Engineer: What are we working with, and how does the starting design sit on its target?

Analyst: The target is a LysR family transcriptional regulator from Pseudomonadota, possibly just one domain of it. The binder is an antibody Fv, a heavy-chain and a light-chain variable domain, with residues numbered sequentially along each chain.

Target: MSRRQLPPLHALRVFETAARAESLSAAAQELSITHGAVSRQIALLEDWLGQTLFVRQGQRNVATDHARAFAAEISAAFDRIDDAAVRFGKAPQTRIVRVNAQTTLAMHWLIARLPAFHAAYPDVQVVVTTSSSADPAFRGCLLYTS

Starting design: VH: QVQLQESGPGLVAPSQSLSITCTVSGFSYNSLVINWVRQPPGKGLEWLGMIASRGDTFYNSALKSRLSISKDNSKSQVFLKMNSLHTDDTARYYCAREVQQTLPYWGQGTTLTVSS VL: DIVLTQSPASLSASVGETVTITCRASGNIGDLLAWYQQKQGKSPQLLVYYATNLADGVPSRFSGSGSGTQYSLKINSLQPDDFGSYYCQHNFGEEDTFGGGTKLEIK

Co-folded model of the target and the binder:
């Protein structure tokens, strides 16, 4: 198998956030790092790619259309890695199904249906998380056990 | 085979300015990311700054007001400039090529002595 | 900015012993930690990148471990050529930072 050619992985993480954020400052706040740290990681990724990903428009750095397309591909790849890690993680004695509910409305819809699900699958534990938390070290979690 | 070589003045008086040149050879010029690191006698390594291939620069915040890094792509050279030298700036100065956010290639270093 | 605290500052050991050097980061550095060896009078040489990967040509008796804020370099069965100084380094923030170094001396 040929040796895999990967960009700097931390730079990819920072880039994905920066590409969807309103500004590099907003991305820095979300990542809990400085604006300079974000700028450095983007510069290193651009160097690796040989391509400009952000351009100056007025007072802001704006992701190009190419950069947004690239970020979408990177997000999909990260999702596949996350899915694989869940499948190969430690298996609990009870089967655990993880559901990401990103809005309060989706959370309420899901909670309303959990009793019927538990009645049909009593050996399955549903763990509900939200990625909308402002603190990335904290996840909302609801466990329903009998 | 990647080679880096630092060259500088060797001995400089306090309050003067320094320019050290890093000459890079033996590789493709598609990506040239150079970091500068110094080591005072008997002490540890201190990161000074870096220049990305596209020219963006980043500096050690404690030294930023006195440092400037630039490059000449046509000569494959990177320059470290430092103003207002103190005797505490006496050190061995290295350039190192960054690959994948690590420093696998280092020059031999050049010694700067700041003495009156 | 993120500070690396390296310990011990110096270490005496005999050939054949196993030693461990630690590097603690003041914040999470995403496994962007490298280890360098510097022999007396020589330039630093990369030993480990991304916390656990050995650089080309580094003997397998060296190993890196850790994640988050805690990292270690382990040297099994010390050889005479292993004595010198060791530095950890991160490339996570706006600035690189080196640890203070560990001088490994023959006992």
């Amino acid at each position: 198998m040929s040796r895999r050619q990967l960009p700097p992985l931390h730079a990819l993480r920072v880039f994905e956030t920066a590409a969807r954020a309103e500004s590099l400052s907003a991305a820095a706040q979300e990542l809990s790092i400085t604006h300079g740290a974000v700028s450095r990681q983007i510069a290193l990724l651009e160097d690796w790619l040989g391509q400009t990903l952000f351009v100056r428009q007025g007072q802001r750095n704006v992701a190009t259309d190419h950069a947004r397309a690239f970020a979408a591909e990177i997000s999909a790849a990260f999702d596949r890695i996350d899915d694989a890690a869940v499948r190969f993680g430690k298996a609990p004695q009870t089967r655990i199904v993880r559901v990401n509910a990103q809005t309060t409305l989706a959370m309420h819809w899901l909670i309303a249906r959990l009793p019927a699900f538990h009645a049909a699958y009593p050996d399955v534990q549903v763990v509900v998380t939200t990625s909308s938390s402002a603190d990335p070290a904290f996840r909302g979690c609801l466990l329903y056990t009998s | 085979q990647v080679q880096l070589q630092e060259s500088g003045p060797g001995l400089v008086a306090p309050s003067q300015s320094l320019s050290i040149t890093c000459t890079v050879s033996g590789f493709s010029y598609n990506s040239l990311v150079i970091n500068w690191v110094r080591q005072p006698p008997g002490k540890g390594l201190e990161w000074l700054g870096m220049i990305a291939s596209r020219g963006d620069t980043f500096y050690n915040s404690a030294l930023k007001s006195r440092l400037s890094i630039s490059k000449d792509n046509s000569k494959s050279q990177v320059f470290l400039k430092m103003n207002s030298l103190h005797t505490d700036d006496t050190a061995r100065y290295y350039c190192a090529r960054e690959v994948q956010q690590t420093l696998p290639y280092w020059g031999q270093g050049t010694t700067l002595t700041v003495s009156s | 900015d993120i500070v690396l605290t390296q310990s011990p500052a110096s270490l005496s050991a005999s050939v054949g012993e196993t030693v461990t050097i630690t590097c603690r980061a003041s914040g999470n550095i995403g496994d962007l930690l490298a280890w360098y060896q510097q022999k007396q009078g020589k330039s630093p040489q990369l030993l480990v990148y991304y916390a656990t990967n050995l650089a080309d040509g580094v003997p397998s008796r060296f190993s890196g471990s850790g994640s988050g804020t805690q990292y270690s370099l382990k040297i099994n069965s010390l050889q005479p050529d292993d004595f010198g100084s060791y530095y950890c380094q991160h490339n996570f923030g706006e600035e690189d930072t080196f640890g203070g170094g560990t001088k490994l001396e023959i006992k």

No laboratory measurements stand behind this discussion: the structures and the binding effects are all computational predictions.

In the starting model, the heavy chain's second CDR loop lies over the target's Ser39 to Asp47 helix region. There heavy-chain Arg54 packs on the target's Glu46 and Asp47, and heavy-chain Phe58 packs on Ser39, Arg40 and Ala43. In the third heavy-chain loop, Gln101 packs on the target's Pro8 and hydrogen-bonds to Gln41. On the light chain, Leu32 and Phe92 pack on the target's His10, Glu94 packs on Gly36, and Asp96 forms a salt bridge with Arg40.

Engineer: The first candidate makes four changes: glutamine in place of heavy-chain Arg54, leucine in place of heavy-chain Phe58, proline in place of light-chain Phe92 and lysine in place of light-chain Gly93. What happens?

Analyst: Together they are predicted to be neutral, so the starting design remains the working design. Gln54 loses most of arginine's contact with the target's Glu46 and Asp47, and Pro92 keeps only a faint touch on His10. Leu58 packs instead on the target's Gly36 and Ala37, while Lys93 finds no lasting partner. The whole pose shifts, and heavy-chain Val33, Met50 and Ala52 gain packing. Those gains may offset the losses.

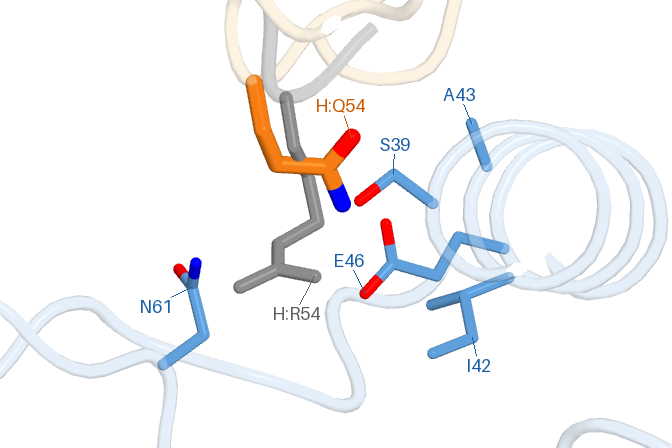
Glutamine (orange) in place of heavy-chain Arg54 (gray), with the target's Ser39, Ile42, Ala43, Glu46 and Asn61 in blue. In every panel, a dashed line is a polar contact in that particular model; the discussion ignores those that don't recur across predictions.

Engineer: Next, from the same design: aspartate in place of heavy-chain Asn35, tyrosine in place of heavy-chain Arg54, tyrosine in place of light-chain Leu32 and phenylalanine in place of light-chain Asp96.

Analyst: Computed binding goes down sharply, and the set is dropped. The model finds no reliable placement for this variant, so its new contacts can't be read. What is at stake is clearer: Arg54's contacts with the target's acidic Glu46 and Asp47, Leu32's packing on His10, and Asp96's salt bridge with Arg40. Losing that last charge pair may hurt, but four changes arrive together and none can be singled out.

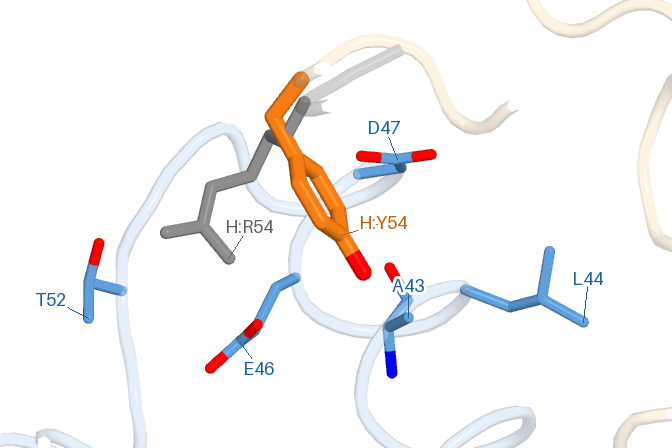
Tyrosine in place of heavy-chain Arg54, beside the target's Ala43, Leu44, Glu46, Asp47 and Thr52.

Engineer: Now a single change in the first light-chain loop: histidine in place of Gly30.

Analyst: It is predicted to be tolerated, with no real difference in binding, and the working design stays as it is. Glycine has no steady contact with the target here, and neither does histidine. A side chain that reaches nothing probably has little to offer or to spoil.

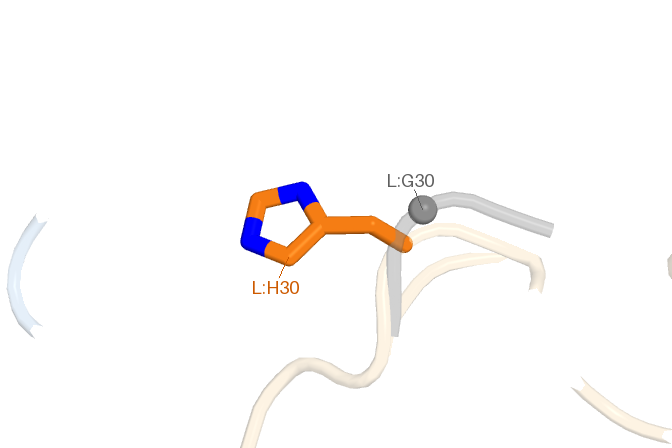
Histidine in place of light-chain Gly30, with no target residue close enough to be drawn.

Engineer: This candidate pairs phenylalanine in place of heavy-chain Gln101 with serine in place of light-chain Asp96.

Analyst: Predicted binding is far stronger, and both changes are carried forward. Gln101 packs on the target's Pro8 and hydrogen-bonds to Gln41; Phe101 packs on Pro8, Ala11, Leu44, Leu45 and Trp48. That patch is largely nonpolar, so a large aromatic side chain plausibly suits it better than a polar one. Meanwhile Ser96 gives up the salt bridge with Arg40 and barely reaches it, so that bridge is not indispensable in this setting. The pose moves too, and the two changes are not tested apart.

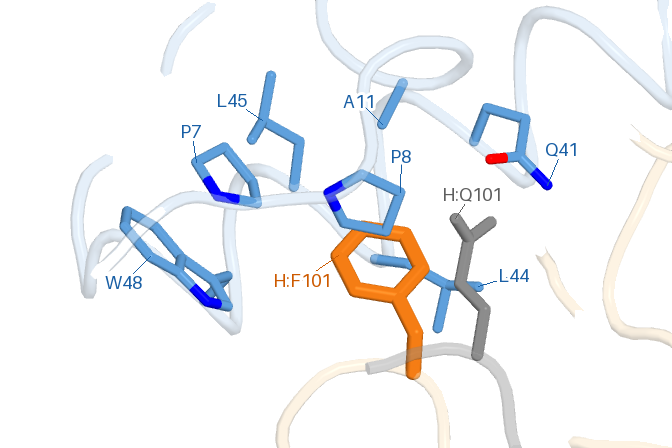
Phenylalanine in place of heavy-chain Gln101, with the target's Pro7, Pro8, Ala11, Gln41, Leu44, Leu45 and Trp48.

Engineer: Building on that, aspartate in place of heavy-chain Phe58 and tryptophan in place of light-chain Tyr50.

Analyst: The pair is predicted to be severely damaging, and neither change is kept. In the working design, Phe58 packs on the target's Ser39 and Arg40, and Tyr50, in the second light-chain loop, packs on Pro8. The variant has no trustworthy pose. Aspartate is small and charged, so it probably can't replace phenylalanine's broad packing, whereas leucine at 58 is part of a set that holds level. The larger tryptophan may share the blame.

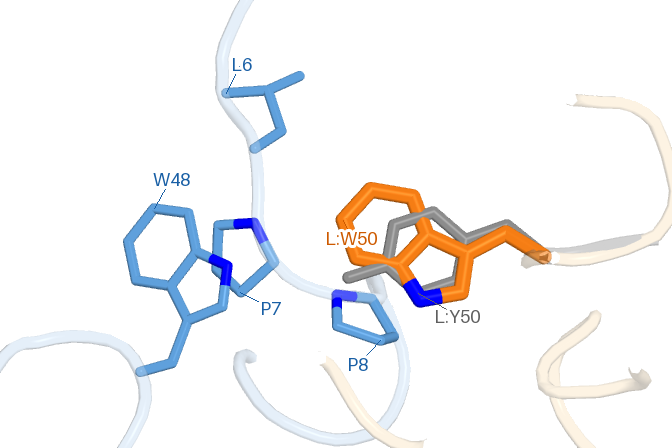
Tryptophan in place of light-chain Tyr50, near the target's Leu6, Pro7, Pro8 and Trp48.

Engineer: What about valine in place of light-chain Leu32, on its own?

Analyst: Computed binding is essentially unchanged, so leucine stays in the working design. Leu32 packs on the target's Pro8 and His10; the shorter valine holds on to Pro8 but loses His10. Elsewhere, the backbone of light-chain Gly93 gains a hydrogen bond to Gln41, which may make up the difference.

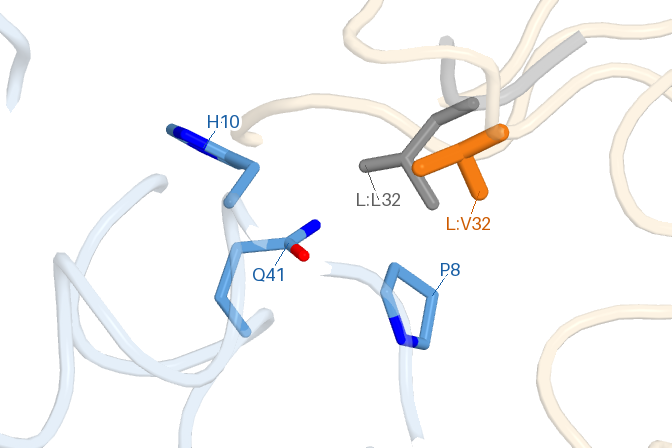
Valine in place of light-chain Leu32, with the target's Pro8, His10 and Gln41.

Engineer: And aspartate in place of light-chain Gly93, in the third light-chain loop?

Analyst: This one is predicted to be neutral as well, and the working design keeps its glycine. The contact at 93 comes from the binder's backbone, which hydrogen-bonds to the target's Arg40 before and after. That probably explains why the new side chain matters so little.

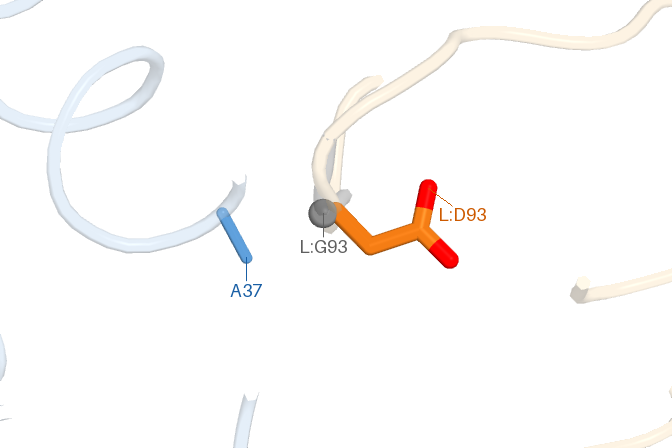
Aspartate in place of light-chain Gly93, near the target's Ala37.

Engineer: The next candidate has phenylalanine in place of heavy-chain Ser53, asparagine in place of heavy-chain Arg54, isoleucine in place of light-chain Phe92 and valine in place of light-chain Glu94.

Analyst: Predicted binding is much weaker, and all four are set aside. The working design has Ser53 hydrogen-bonding to the target's Asp47, Arg54 in a salt bridge with Glu46, Phe92 packing on His10, and Glu94 hydrogen-bonding to Thr34 while packing on Gly36 and Ala37. With no dependable pose for the variant, the damage can't be assigned. One likely contributor is valine at 94, whose side chain cannot form a hydrogen bond.

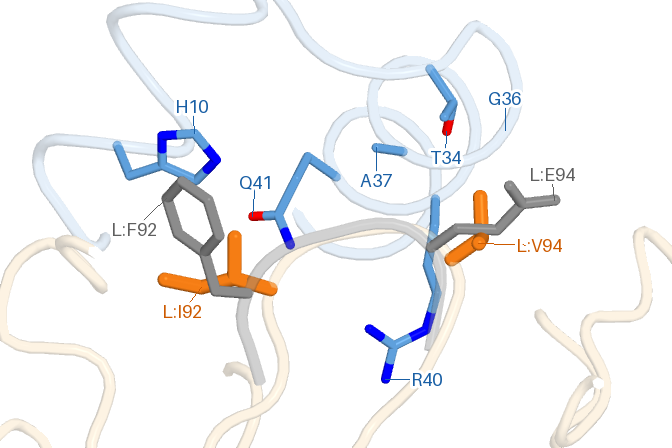
Valine in place of light-chain Glu94 and isoleucine in place of light-chain Phe92, with the target's His10, Thr34, Gly36, Ala37, Arg40 and Gln41.

Engineer: Another set of four: leucine in place of heavy-chain Phe101, tyrosine in place of light-chain Asn91, methionine in place of light-chain Phe92 and arginine in place of light-chain Glu94.

Analyst: The combination is computed to be highly unfavorable, so the working design stands. Phe101 fills the nonpolar patch, Asn91 hydrogen-bonds to the target's Arg40 and Gln41, and Glu94 again reaches Thr34. The model cannot place the variant with confidence. Arginine at 94 would bring a positive charge toward the target's own Arg40, a plausible source of repulsion, though the other three changes may matter as much.

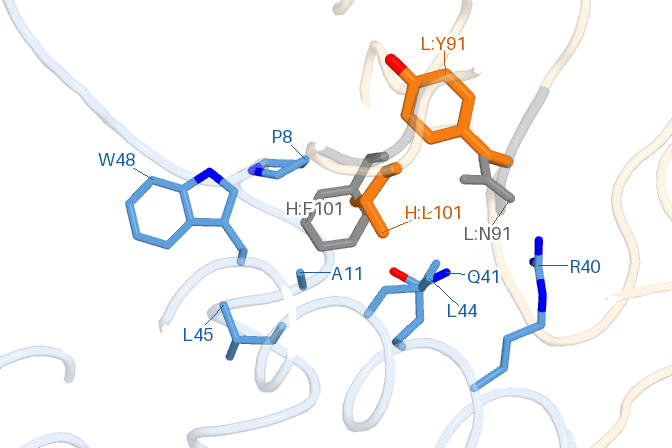
Leucine in place of heavy-chain Phe101 and tyrosine in place of light-chain Asn91, near the target's Pro8, Ala11, Arg40, Gln41, Leu44, Leu45 and Trp48.

Engineer: Then glutamine in place of heavy-chain Asn35, tyrosine in place of heavy-chain Phe101, serine in place of light-chain Phe92 and threonine in place of light-chain Gly93.

Analyst: These are predicted to be strongly deleterious as a group, and none is adopted. Asn35 has no steady target contact to lose, and Gly93 contributes through its backbone. Phe101 and Phe92 both pack directly on the target. Tyrosine keeps the aromatic ring but adds a polar hydroxyl, which may sit poorly against the nonpolar patch. Without a reliable pose, that stays a suspicion.

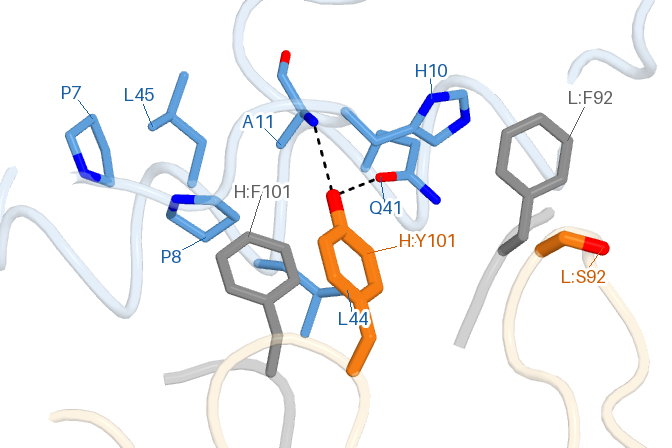
Tyrosine in place of heavy-chain Phe101 and serine in place of light-chain Phe92, with the target's Pro7, Pro8, His10, Ala11, Gln41, Leu44 and Leu45.

Engineer: A single change in the third heavy-chain loop: threonine in place of Glu98.

Analyst: It is predicted to be advantageous, by a plain margin, and it joins the working design. Glu98 packs on the target's Leu44, while Thr98 only grazes Leu44 and Asp47. Contact is lost, so packing doesn't explain the gain. Removing a negative charge near the target's acidic Asp47 may.

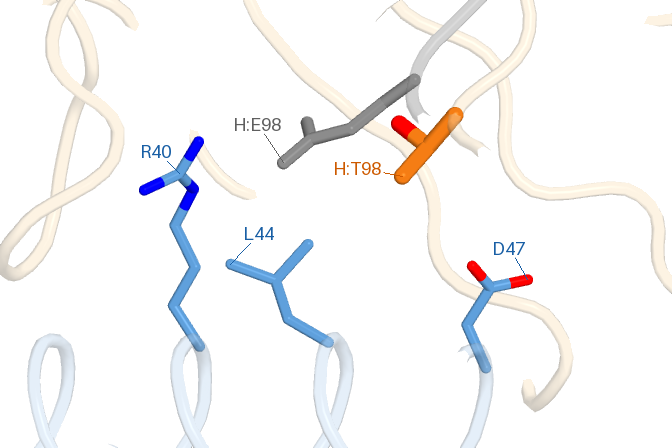
Threonine in place of heavy-chain Glu98, with the target's Arg40, Leu44 and Asp47.

Engineer: On top of that, lysine in place of heavy-chain Arg54, asparagine in place of heavy-chain Gln100, glutamate in place of light-chain Leu32 and serine in place of light-chain Asn91.

Analyst: Computed binding goes up plainly again, and all four are carried forward. Lys54 keeps the salt bridge with the target's Glu46 and adds a hydrogen bond to the backbone of Phe54. Asn100 loses Gln100's packing on Trp48. Glu32 still packs on Pro8 and now hydrogen-bonds to Gln41, a polar partner leucine cannot use. Ser91 keeps backbone hydrogen bonds to Arg40 and Gln41 but gives up the side-chain one to Arg40. The gain belongs to the set, not to any one member.

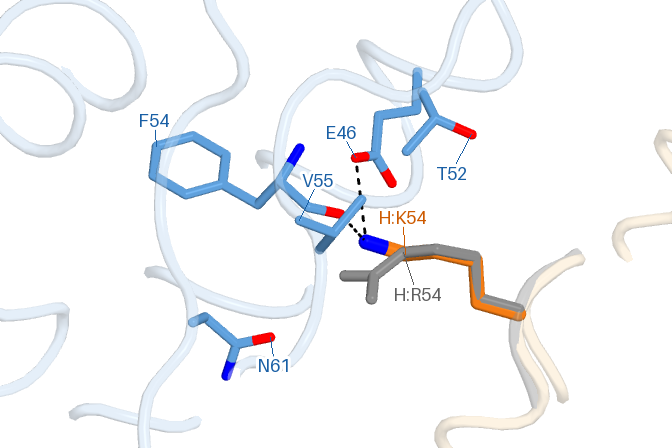
Lysine in place of heavy-chain Arg54, near the target's Glu46, Thr52, Phe54, Val55 and Asn61.

Engineer: Now tyrosine in place of heavy-chain Lys54, together with tyrosine in place of light-chain Glu95.

Analyst: Predicted binding is plainly weaker, and the working design keeps Lys54 and Glu95. Tyr54 packs on the target's Thr52 but loses both the salt bridge with Glu46 and the hydrogen bond to Phe54's backbone. Light-chain position 95 touches Arg40 only lightly either way. The missing positive charge at 54 is therefore the likelier cause, though the changes aren't separated.

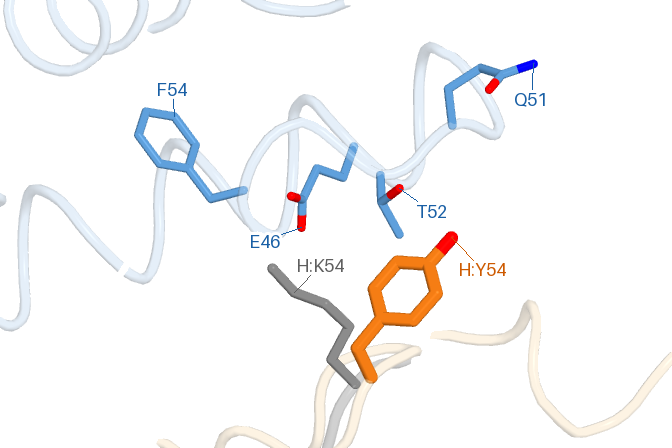
Tyrosine in place of heavy-chain Lys54, with the target's Glu46, Gln51, Thr52 and Phe54.

Engineer: And isoleucine in place of light-chain Ser91 with methionine in place of light-chain Glu94?

Analyst: The two are predicted to be severely damaging, and the working design is unchanged. Ile91 retains its backbone hydrogen bonds to the target's Arg40 and Gln41. Met94 still packs on Gly36 and Ala37, but the hydrogen bonds to Thr34 and Arg40 disappear. Methionine's lack of a charged, hydrogen-bonding group is a reasonable suspect, though isoleucine's bulk can't be excluded.

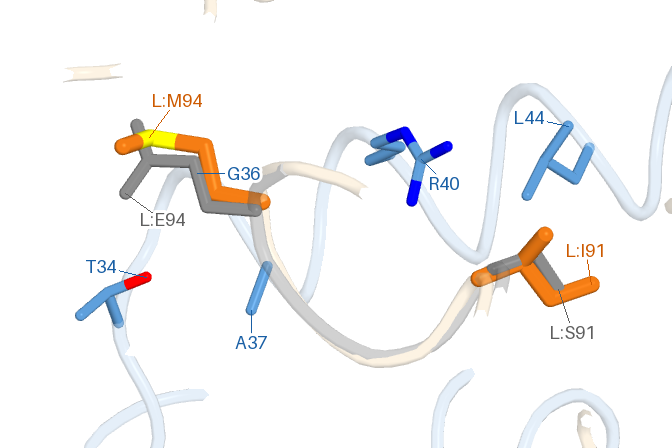
Methionine in place of light-chain Glu94 and isoleucine in place of light-chain Ser91, near the target's Thr34, Gly36, Ala37, Arg40 and Leu44.

Engineer: So where does the design end up?

Analyst: The best design overall is the one carrying Lys54, Thr98, Asn100 and Phe101 on the heavy chain, and Glu32, Ser91 and Ser96 on the light chain. Its predicted binding is far stronger than the starting design's, and its modelled interface is confident.

Final design: VH: QVQLQESGPGLVAPSQSLSITCTVSGFSYNSLVINWVRQPPGKGLEWLGMIASKGDTFYNSALKSRLSISKDNSKSQVFLKMNSLHTDDTARYYCARTVNFTLPYWGQGTTLTVSS VL: DIVLTQSPASLSASVGETVTITCRASGNIGDELAWYQQKQGKSPQLLVYYATNLADGVPSRFSGSGSGTQYSLKINSLQPDDFGSYYCQHSFGEESTFGGGTKLEIK

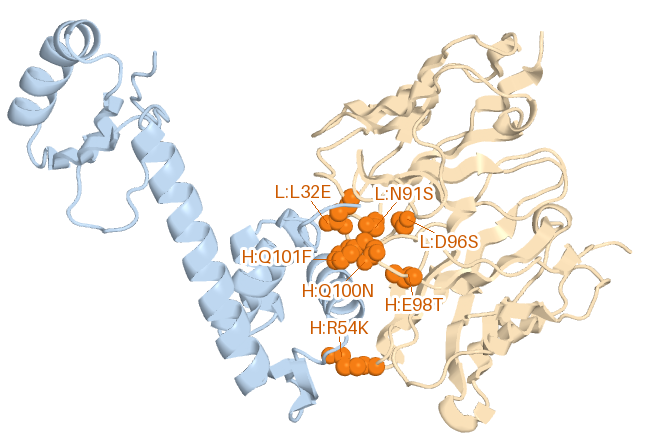
The whole final complex, target in pale blue and binder in pale orange, with side chains that differ from the start as orange spheres.

Engineer: What does this target want from a binder?

Analyst: The predictions favor a large, nonpolar aromatic at heavy-chain 101, against the target's Pro7, Pro8, Ala11, Leu44, Leu45 and Trp48. Phenylalanine arrives in a much-improved pair, and the sets that replace it with leucine or tyrosine fare badly, though always alongside other changes.

At heavy-chain 54, they favor a positive charge facing the target's Glu46. Glutamine passes once in a shifted pose, but the sets with tyrosine or asparagine lose ground. At heavy-chain 58, a nonpolar side chain looks safer than an acid. At 98, threonine beats glutamate in a clean single change.

On the light chain, glutamate at 94 looks worth keeping for its bonds to Thr34 and Arg40: every set that replaces it does much worse, though never alone. Position 32 accepts leucine or valine, and glutamate there belongs to an improved set. Phe92 packs on His10, but its importance is unresolved, since proline there sits in a neutral set. Positions 91 and 93 work largely through their backbones, so bulky side chains offer little obvious benefit.

What to avoid, on these predictions, is polarity against the nonpolar patch, loss of positive charge near Glu46, and extra negative charge near Asp47.